The target was a BppU N-terminal domain-containing protein from a Gammaproteobacteria bacterium, and the sequence used may represent only one of its domains. The binding site lay across a set of strands and their adjoining loops.

Target sequence: MASCAEEIHVGDIGTVFRIALTDCDVAVDLTGATTLEIIFLKPDATSVTKTATLFGVATDGVIQYSTIADDLDTAGIWKMQAKITLPTGTWSSDVEKFRVYTNLV

Starting nanobody (VHH) sequence: QVQLQESGGGLVQAGGSLRLSCVASGRGYRIDYAVWFRQAPGKERKFVAAIDDGVTNYAESVKGRFTISRDNAKNTVHLQMNSLKPEDTAVYYCHSLLDYDLEGYWGKGTQVTVSS

This is the structural model for those sequences.
């Protein structure tokens, strides 16, 4: 996963976070998943868990979350990790970092 | 194996200063992200300060008095605590993420006691 173009700012709404789950470069099949979650770790070390949705088909192994008001409330370095519950067990993605910037005004 | 070790705690008079250190040892680990937490007796562990890639964040109660910094050459994170108050008395823990897991690693803690 890479965010390669836009800086994210405090208070942004509709920022889409996508996480691809792979096992040795093979997409994890999300068919039958009972939970799809993205855990966000804020710069002050508090965590928030958000319910994610599939992006594309379940066999692609991609989940996403689009931010709403008050989600992006802290400037600094954030971390995120997907957590998936499948009938076969639980899966976690690698931890990804992203930066949230303050607004000019 | 990666281990975090805090040092620099002790007993100090109110208004005094202490400098805490957190050292990571182990194969290939570098402290990029580190958080100081503190826990007073009978209370939950509370956020104090964080540093990640040079970006710092502080709890409001310590802002202006505490400074977190990283010494890349020694793979060490420091917490400079100035103008200490009795309410700063706590066990201070260093926390850092390792590998690709949000649980990360914790040190054993160092006691800071600020007397009136």
């Amino acid at each position: 996963m890479a965010s390669c173009a836009e800086e994210i700012h405090v208070g942004d709404i509709g920022t889409v976070f996508r996480i691809a789950l792979t096992d040795c470069d093979v997409a994890v099949d999300l068919t039958g998943a009972t939970t799809l979650e993205i855990i966000f770790l804020k710069p002050d070390a508090t965590s928030v868990t958000k319910t994610a949705t599939l992006f594309g088909v379940a066999t692609d192994g991609v989940i996403q979350y689009s931010t709403i008001a008050d989600d992006l409330d802290t400037a600094g370095i954030w971390k995120m990790q997907a957590k998936i519950t499948l009938p076969t067990g639980t899966w976690s993605s690698d931890v990804e970092k992203f930066r949230v910037y303050t607004n000019l005004v | 194996q990666v281990q975090l070790q805090e040092s620099g705690g002790g007993l100090v008079q109110a208004g005094g200063s202490l400098r805490l250190s957190c050292v990571a040892s182990g194969r290939g680990y570098r402290i990029d992200y580190a958080v100081w937490f503190r826990q007073a007796p009978g209370k939950e562990r509370k956020f104090v300060a964080a540093i990640d890639d040079g970006v710092t964040n502080y709890a409001e109660s310590v802002k202006g008095r505490f400074t977190i910094s990283r010494d890349n050459a020694k793979n060490t994170v420091h917490l400079q605590m100035n103008s200490l108050k009795p309410e700063d008395t706590a066990v201070y823990y260093c926390h850092s993420l390792l590998d690709y897991d949000l649980e990360g690693y914790w040190g054993k803690g160092t006691q800071v006691t600020v007397s009136s």

Residues were numbered sequentially along each chain, without an antibody numbering scheme. On the target, the strands presented nonpolar Ile39, Leu41, Ala45, Ile77 and Val95's neighbor Lys97, along with Lys79, Gln81 and Arg99, while the loops contributed Pro43, Asp44, Thr74 to Gly76, and Val95. The nanobody engaged this site through all three complementarity-determining regions (CDRs) and the framework residues Phe37 and Phe47.

All structures and binding outcomes described here were computed by a predictive model, and none was measured. Each trial modified the best design so far, termed the reference, and was compared with it.

In the first trial, the binder was altered by N57Y in CDR2 and L97E in CDR3. Its predicted grip on the target was thereby greatly loosened. Asn57 had rested against target Pro43, and Leu97 against target Lys79. A glutamate might have paired with that lysine, but the variant could not be placed reliably on the target, so neither substitution could be singled out. The starting design remained the reference.

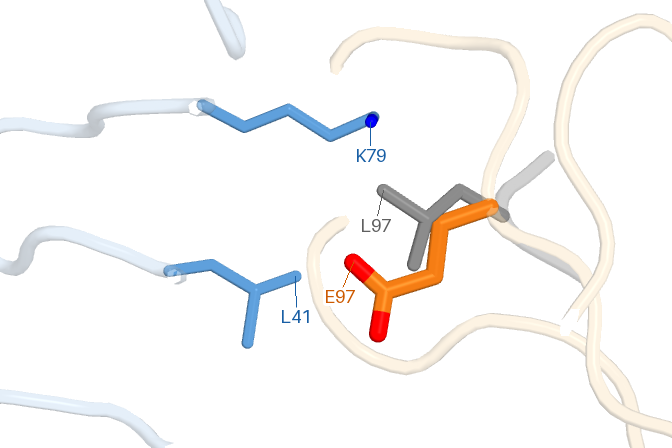
L97E near target Leu41 and Lys79, overlaid on the reference pose, with the old side chain in gray, the new one in orange and target residues in blue. The close-ups each come from a single predicted structure, whose polar contacts are dashed; the text follows the consensus of the predictions, so the two can differ.

The H95K variant, changed in CDR3, was predicted to bind more avidly than the reference. Neither the histidine nor the lysine made a consistent contact with the target, so the contacts did not explain the gain. This variant became the reference.

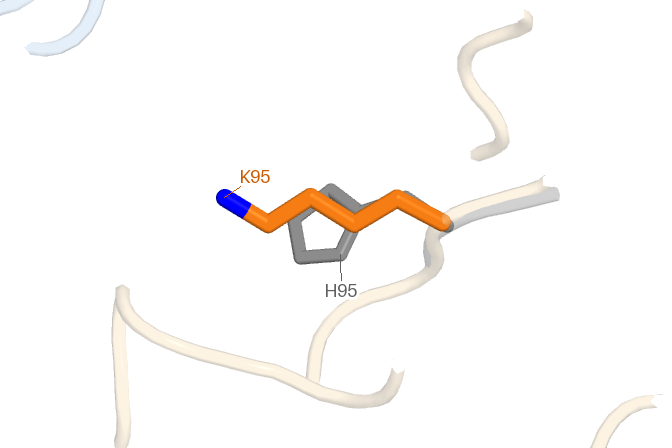
H95K, with no target residue near enough to be drawn.

In the D52E variant, the modelled interaction with the target was preserved. Both acids at this CDR2 position lay against target Ile77 and formed salt bridges with Lys79 and Lys97, and the longer glutamate also packed against Lys97. Binder Tyr33 gained hydrogen bonds to the backbone of target Pro43 and Ala45, and binder Asp53 paired with target Lys97. Meanwhile, CDR3 lost backbone hydrogen bonds to target Val95 and Gln81. These changes may have offset one another, and the substitution was not retained.

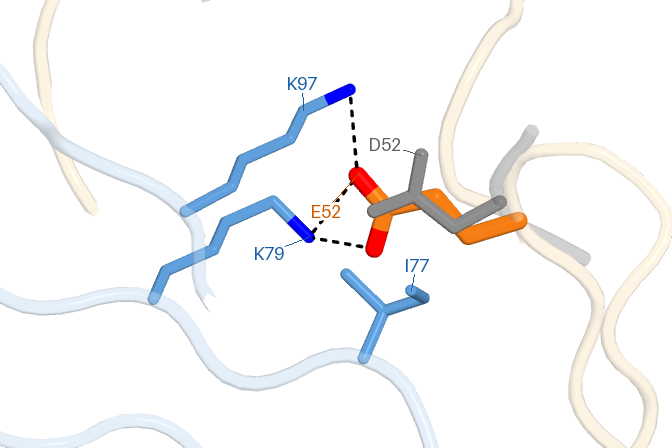
D52E with target Ile77, Lys79 and Lys97.

The binder was next altered by Y33K in CDR1. Its computed hold on the target was thereby weakened. The tyrosine had packed against target Leu41 and Lys79, whereas the lysine lay against Pro43 and hydrogen-bonded to the backbone of Lys42 and Pro43. Although CDR3 made some new contacts, the salt bridge from binder Asp52 to target Lys79 disappeared, as did the packing of binder Leu97. Replacing an aromatic ring with a positive charge so near a target lysine was a plausible cause. The reference was unchanged.

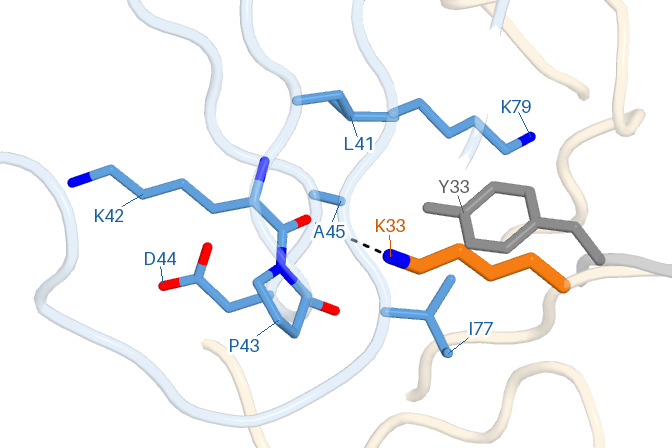
Y33K with target Leu41 to Ala45, Ile77 and Lys79.

The variant combining V35G, D52E, N57V and D101E was expected to bind more tightly than the reference. Gly35 in CDR1 gave up the valine's contact with target Ala45, while Glu52 kept both salt bridges. Val57 lost the asparagine's hydrogen bond to the backbone of target Ala75 and only grazed that loop and Pro43. CDR3 position 101 stayed peripheral, shifting from target Gln81 and Val95 toward Leu41 and Lys79. Binder Tyr33 moved from Lys79 to Pro43, and binder Asp53 paired with target Lys97. Since D52E alone had been neutral, the gain probably required at least one of the other substitutions. All four were carried forward.

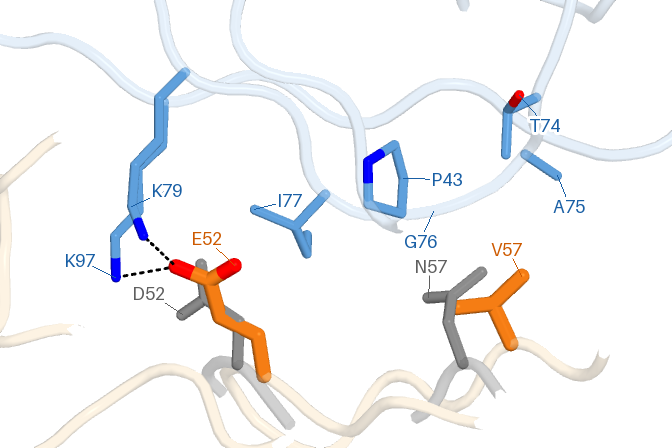
D52E and N57V with target Pro43, Thr74 to Ile77, Lys79 and Lys97.

In the D53G variant, the predicted interaction was weakened. Removing this CDR2 carboxylate abolished its salt bridge with target Lys97, and a new contact between binder Phe37 and target Ala45 evidently did not compensate. The result suggested that the charge pair mattered, although glycine may also have made the loop more flexible. Asp53 was kept.

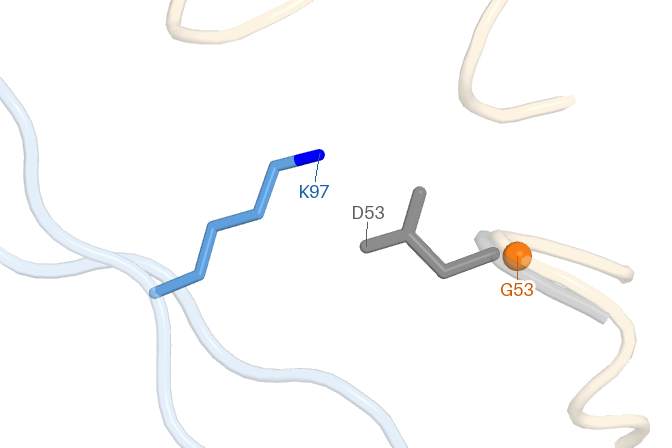
D53G with target Lys97.

The binder was then altered by D99Y in CDR3. Its modelled grip was thereby left much as it was. Asp99 had also formed a salt bridge with target Lys97, whereas the tyrosine found no stable partner. Binder Asp32 gained a salt bridge with target Lys79, which may have made up the difference. Acids near Lys97 thus appeared to differ in value, with Asp99 more dispensable than Asp53. The reference stood.

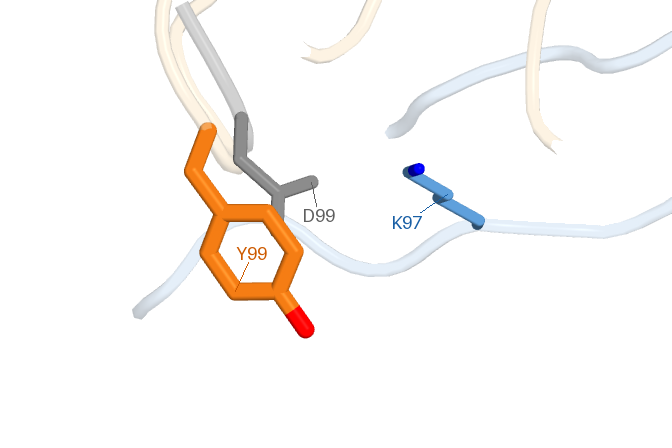
D99Y with target Lys97.

The D32G/D99S variant was predicted to bind more avidly than the reference. Both aspartates, in CDR1 and CDR3, had paired with target Lys97 in the reference. Gly32 made no lasting contact, but Ser99 hydrogen-bonded to that lysine. The backbones of binder Leu98, Ser99 and Glu101 now all formed hydrogen bonds with target Lys79, and binder Phe37 packed against target Ala45. Thinning a crowded cluster of acids may have let CDR3 settle around Lys79, though the two contributions could not be separated. This variant became the reference.

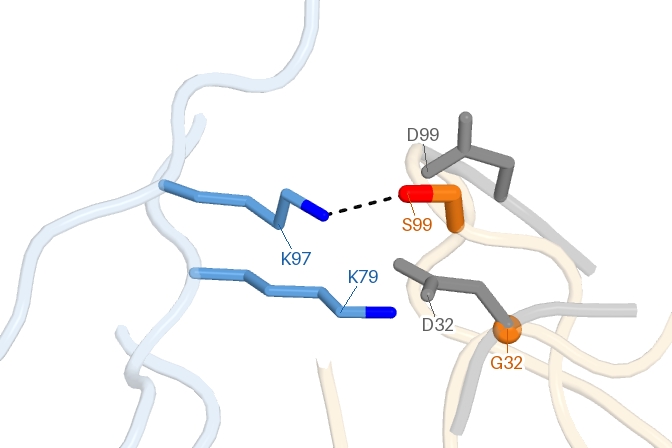
D99S and D32G with target Lys79 and Lys97.

In the Y33N/D53E/L97F/Y100F variant, the computed interaction was severely weakened. No dependable binding geometry emerged. In the reference, Tyr33 had packed on and hydrogen-bonded to target Pro43, Asp53 had paired with Lys97, Leu97 had brushed Leu41 and Lys79, and Tyr100 had covered Val95 and Lys97. Any of these changes could have contributed, and none was kept.

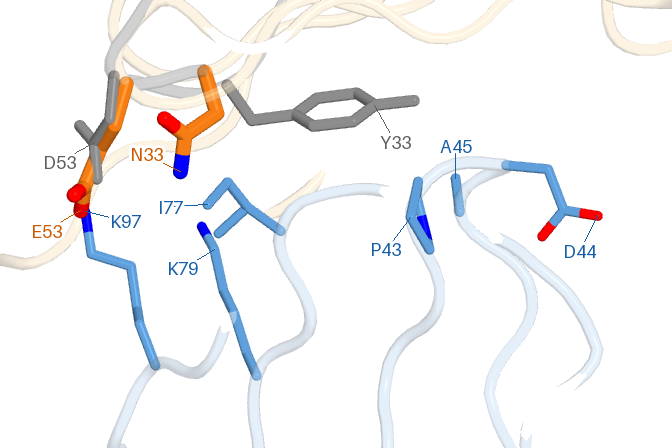
Y33N and D53E, overlaid on the reference pose, with target Pro43 to Ala45, Ile77, Lys79 and Lys97.

The binder was altered by V57Y, K95H, S99D and E101D. Its predicted grip was thereby sharply loosened, and its position on the target became uncertain. Three substitutions restored starting residues, including histidine in place of a lysine that by now packed against target Ala45. The fourth put a large ring where Val57 had come to rest on target Pro43. Crowding there or disturbance of the CDR3 hydrogen bonds was possible, and the variant was discarded.

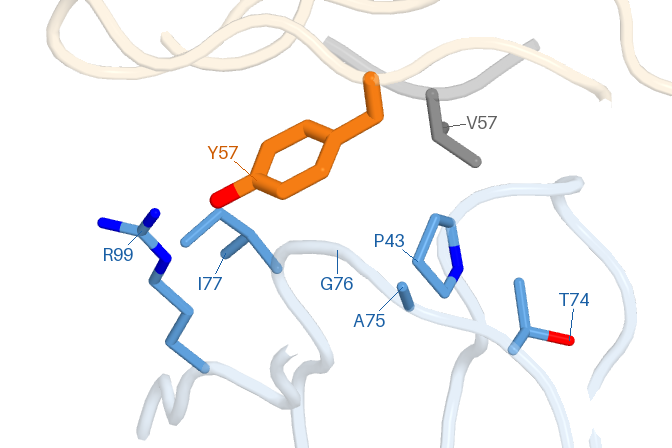
V57Y with target Pro43, Thr74 to Ile77, and Arg99.

The Y33W/L97R/L98V/S99N variant was expected to bind far less avidly than the reference. Trp33 kept the hydrogen bond to target Pro43 but packed on Ala45 instead, and Asn99 still bonded to target Lys97. However, Arg97 brought a positive charge close to target Lys79, and the backbone hydrogen bonds from binder positions 98, 99 and 101 to that lysine all vanished. Repulsion may have displaced CDR3, although the arginine was not tested alone. The reference was retained.

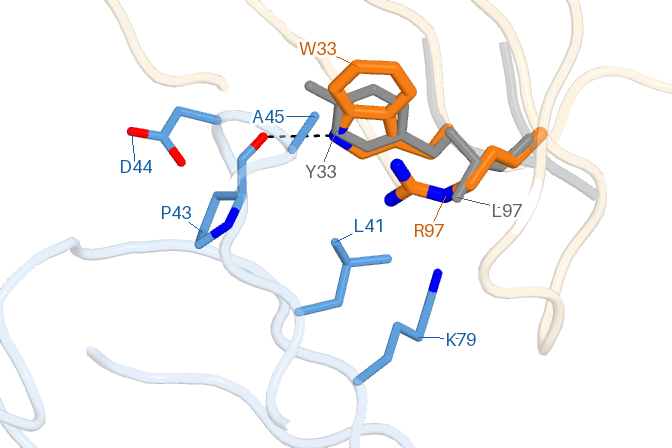
Y33W and L97R with target Leu41, Pro43 to Ala45, and Lys79.

In the Y33W/E52D/V57W/S99D variant, the modelled interaction was greatly weakened. Both residues that had packed on target Pro43 were enlarged, the acid bridging the two target lysines was shortened, and Ser99 reverted to an acid. Two tryptophans may have overfilled the space beside Pro43, but the model settled on no clear arrangement from which to judge. These substitutions were dropped.

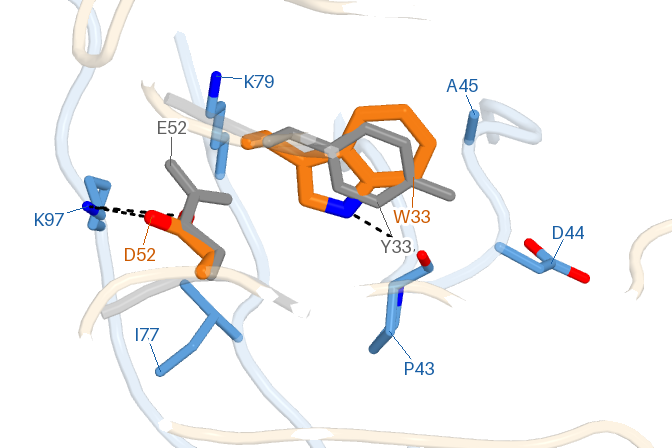
Y33W and E52D with target Pro43 to Ala45, Ile77, Lys79 and Lys97.

The binder was altered by E52D and L102F. Its computed hold was thereby greatly loosened. Asp52 still met target Ile77 and Lys97 but no longer paired with Lys79. In CDR3, Phe102 kept the leucine's contacts with target Ile39, Leu41, Lys79, Gln81 and Val95 and added Met80. Because aspartate had reached both lysines in earlier designs, its shorter length was not a sufficient explanation, and the larger ring may have disturbed Lys79. Neither substitution was adopted.

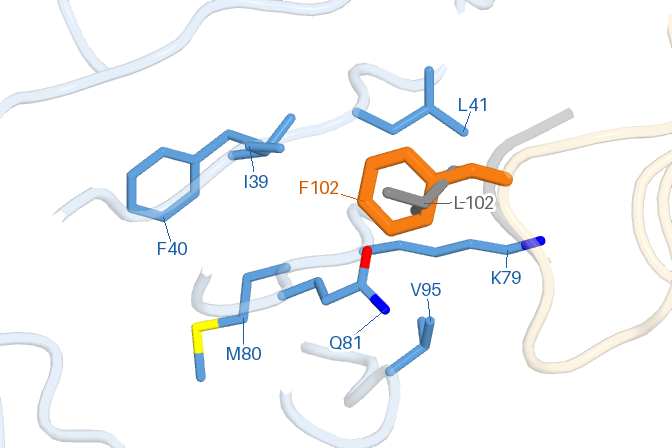
L102F with target Ile39 to Leu41, Lys79 to Gln81, and Val95.

The L98G variant was predicted to bind about as well as the reference. This CDR3 position hydrogen-bonded to target Lys79 through its backbone, and glycine did the same, implying that the side chain contributed little. Leu98 was left in place.

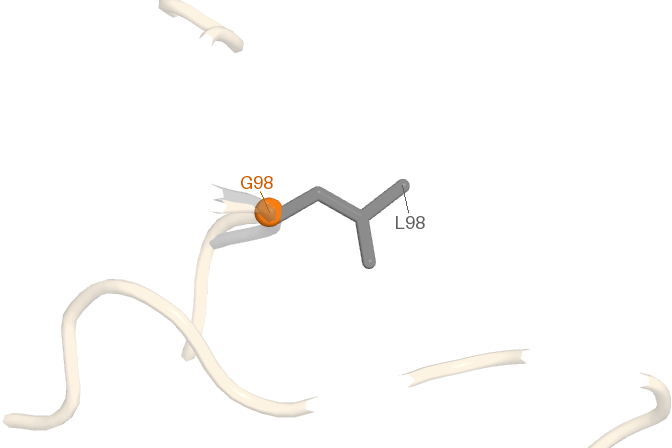
L98G, with no target residue near enough to be drawn.

In the Y33R/V55N/S99A/L102I variant, the predicted interaction was much weaker, and no well-defined complex was obtained. Arg33 introduced a positive charge beside the basic site, and Asn55 made polar a CDR2 residue that had packed on target Gly76, Ile77 and Arg99. Ala99 lacked the serine hydroxyl, while Ile102 reshaped a broadly contacting side chain. Their effects could not be distinguished, and the reference stood.

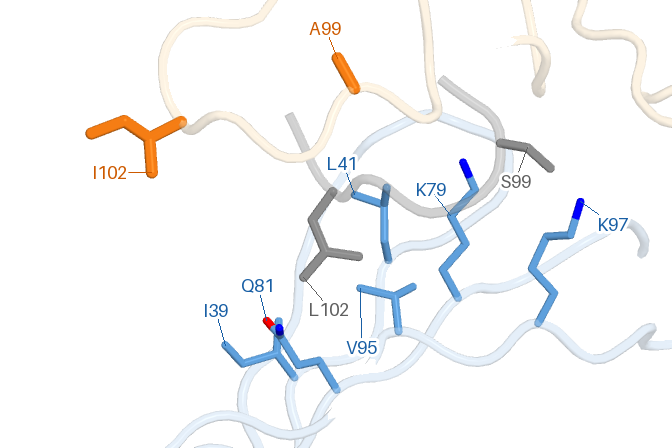
L102I and S99A, overlaid on the reference pose, with target Ile39, Leu41, Lys79, Gln81, Val95 and Lys97.

The binder was altered by E52D, V57Y, K95H and S99D. Its modelled grip was thereby drastically loosened, leaving no trustworthy pose. The variant shared three substitutions with the earlier V57Y/K95H/S99D/E101D design, so keeping Glu101 while shortening Glu52 did not rescue that combination. It was not carried forward.

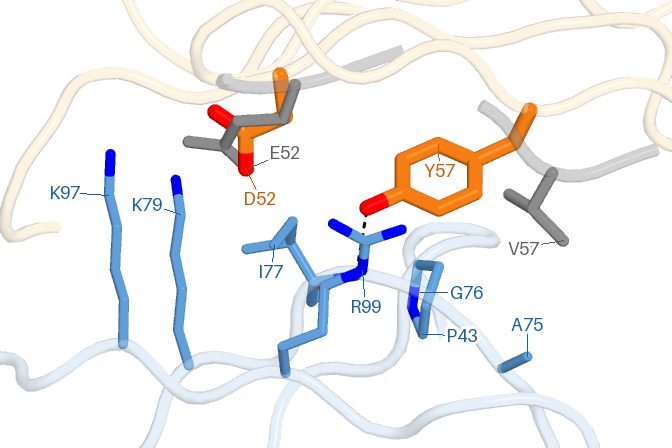
E52D and V57Y with target Pro43, Ala75 to Ile77, Lys79, Lys97 and Arg99.

The E52S/S99N/Y100V/L102I variant was expected to bind far less avidly than the reference. Ser52 could form neither of the glutamate's salt bridges, Val100 offered less surface than the tyrosine that had covered target Val95 and Lys97, and positions 99 and 102 changed shape. Loss of both charge pairing and packing was a reasonable inference, but the binder could not be docked with confidence. The reference was kept.

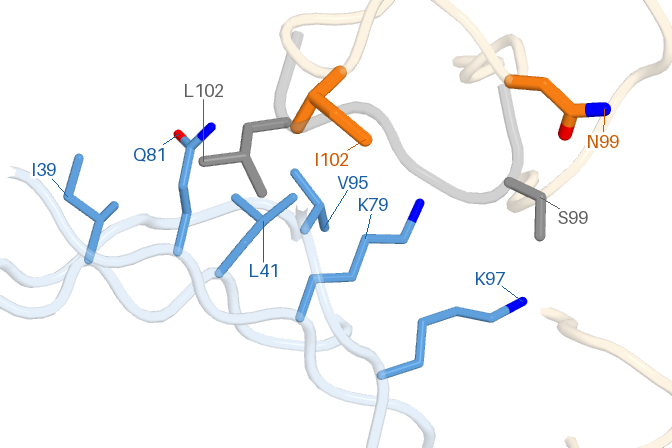
L102I and S99N, overlaid on the reference pose, with target Ile39, Leu41, Lys79, Gln81, Val95 and Lys97.

The best design overall was that of the eighth trial, carrying D32G, V35G, D52E, N57V, H95K, D99S and D101E. It had a confidently modelled interface and was predicted to bind far better than the starting nanobody.

Final sequence: QVQLQESGGGLVQAGGSLRLSCVASGRGYRIGYAGWFRQAPGKERKFVAAIEDGVTVYAESVKGRFTISRDNAKNTVHLQMNSLKPEDTAVYYCKSLLSYELEGYWGKGTQVTVSS

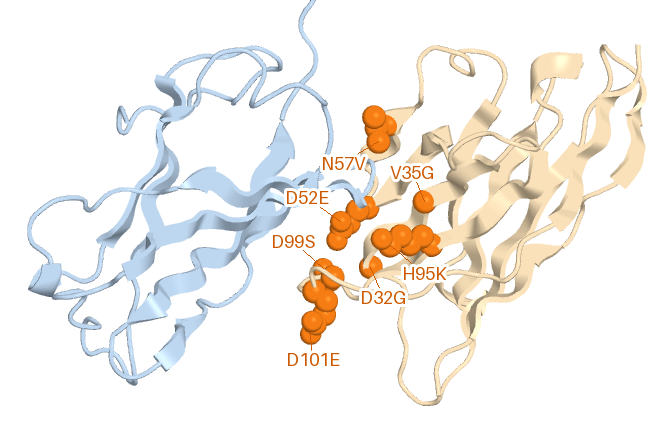
The final complex, with the target in pale blue, the binder in pale orange and the side chains that differ from the start as orange spheres.

Overall, the predictions favored a binder organized around target Lys79 and Lys97. An acid at binder position 52 bridged both, Asp53 reinforced the pairing with Lys97, and the CDR3 backbone at 98, 99 and 101 hydrogen-bonded to Lys79. Further acids were not needed, as the preferred design had glycine at 32 and serine at 99. Around this polar center, binder Leu102 covered the patch formed by target Ile39, Leu41 and Val95, Tyr100 lay over Val95 and Lys97, Val55 met Ile77, and Phe37 and Phe47 lay against Asp44. Tyr33 and the compact Val57 flanked target Pro43, and lysine was preferred to histidine at binder position 95.

The predictions disfavored removing Asp53 or placing lysine at binder position 33. They also weighed against arginine at 33 or 97, large aromatics at 57 and replacement of Leu102, although these were tested only alongside other substitutions.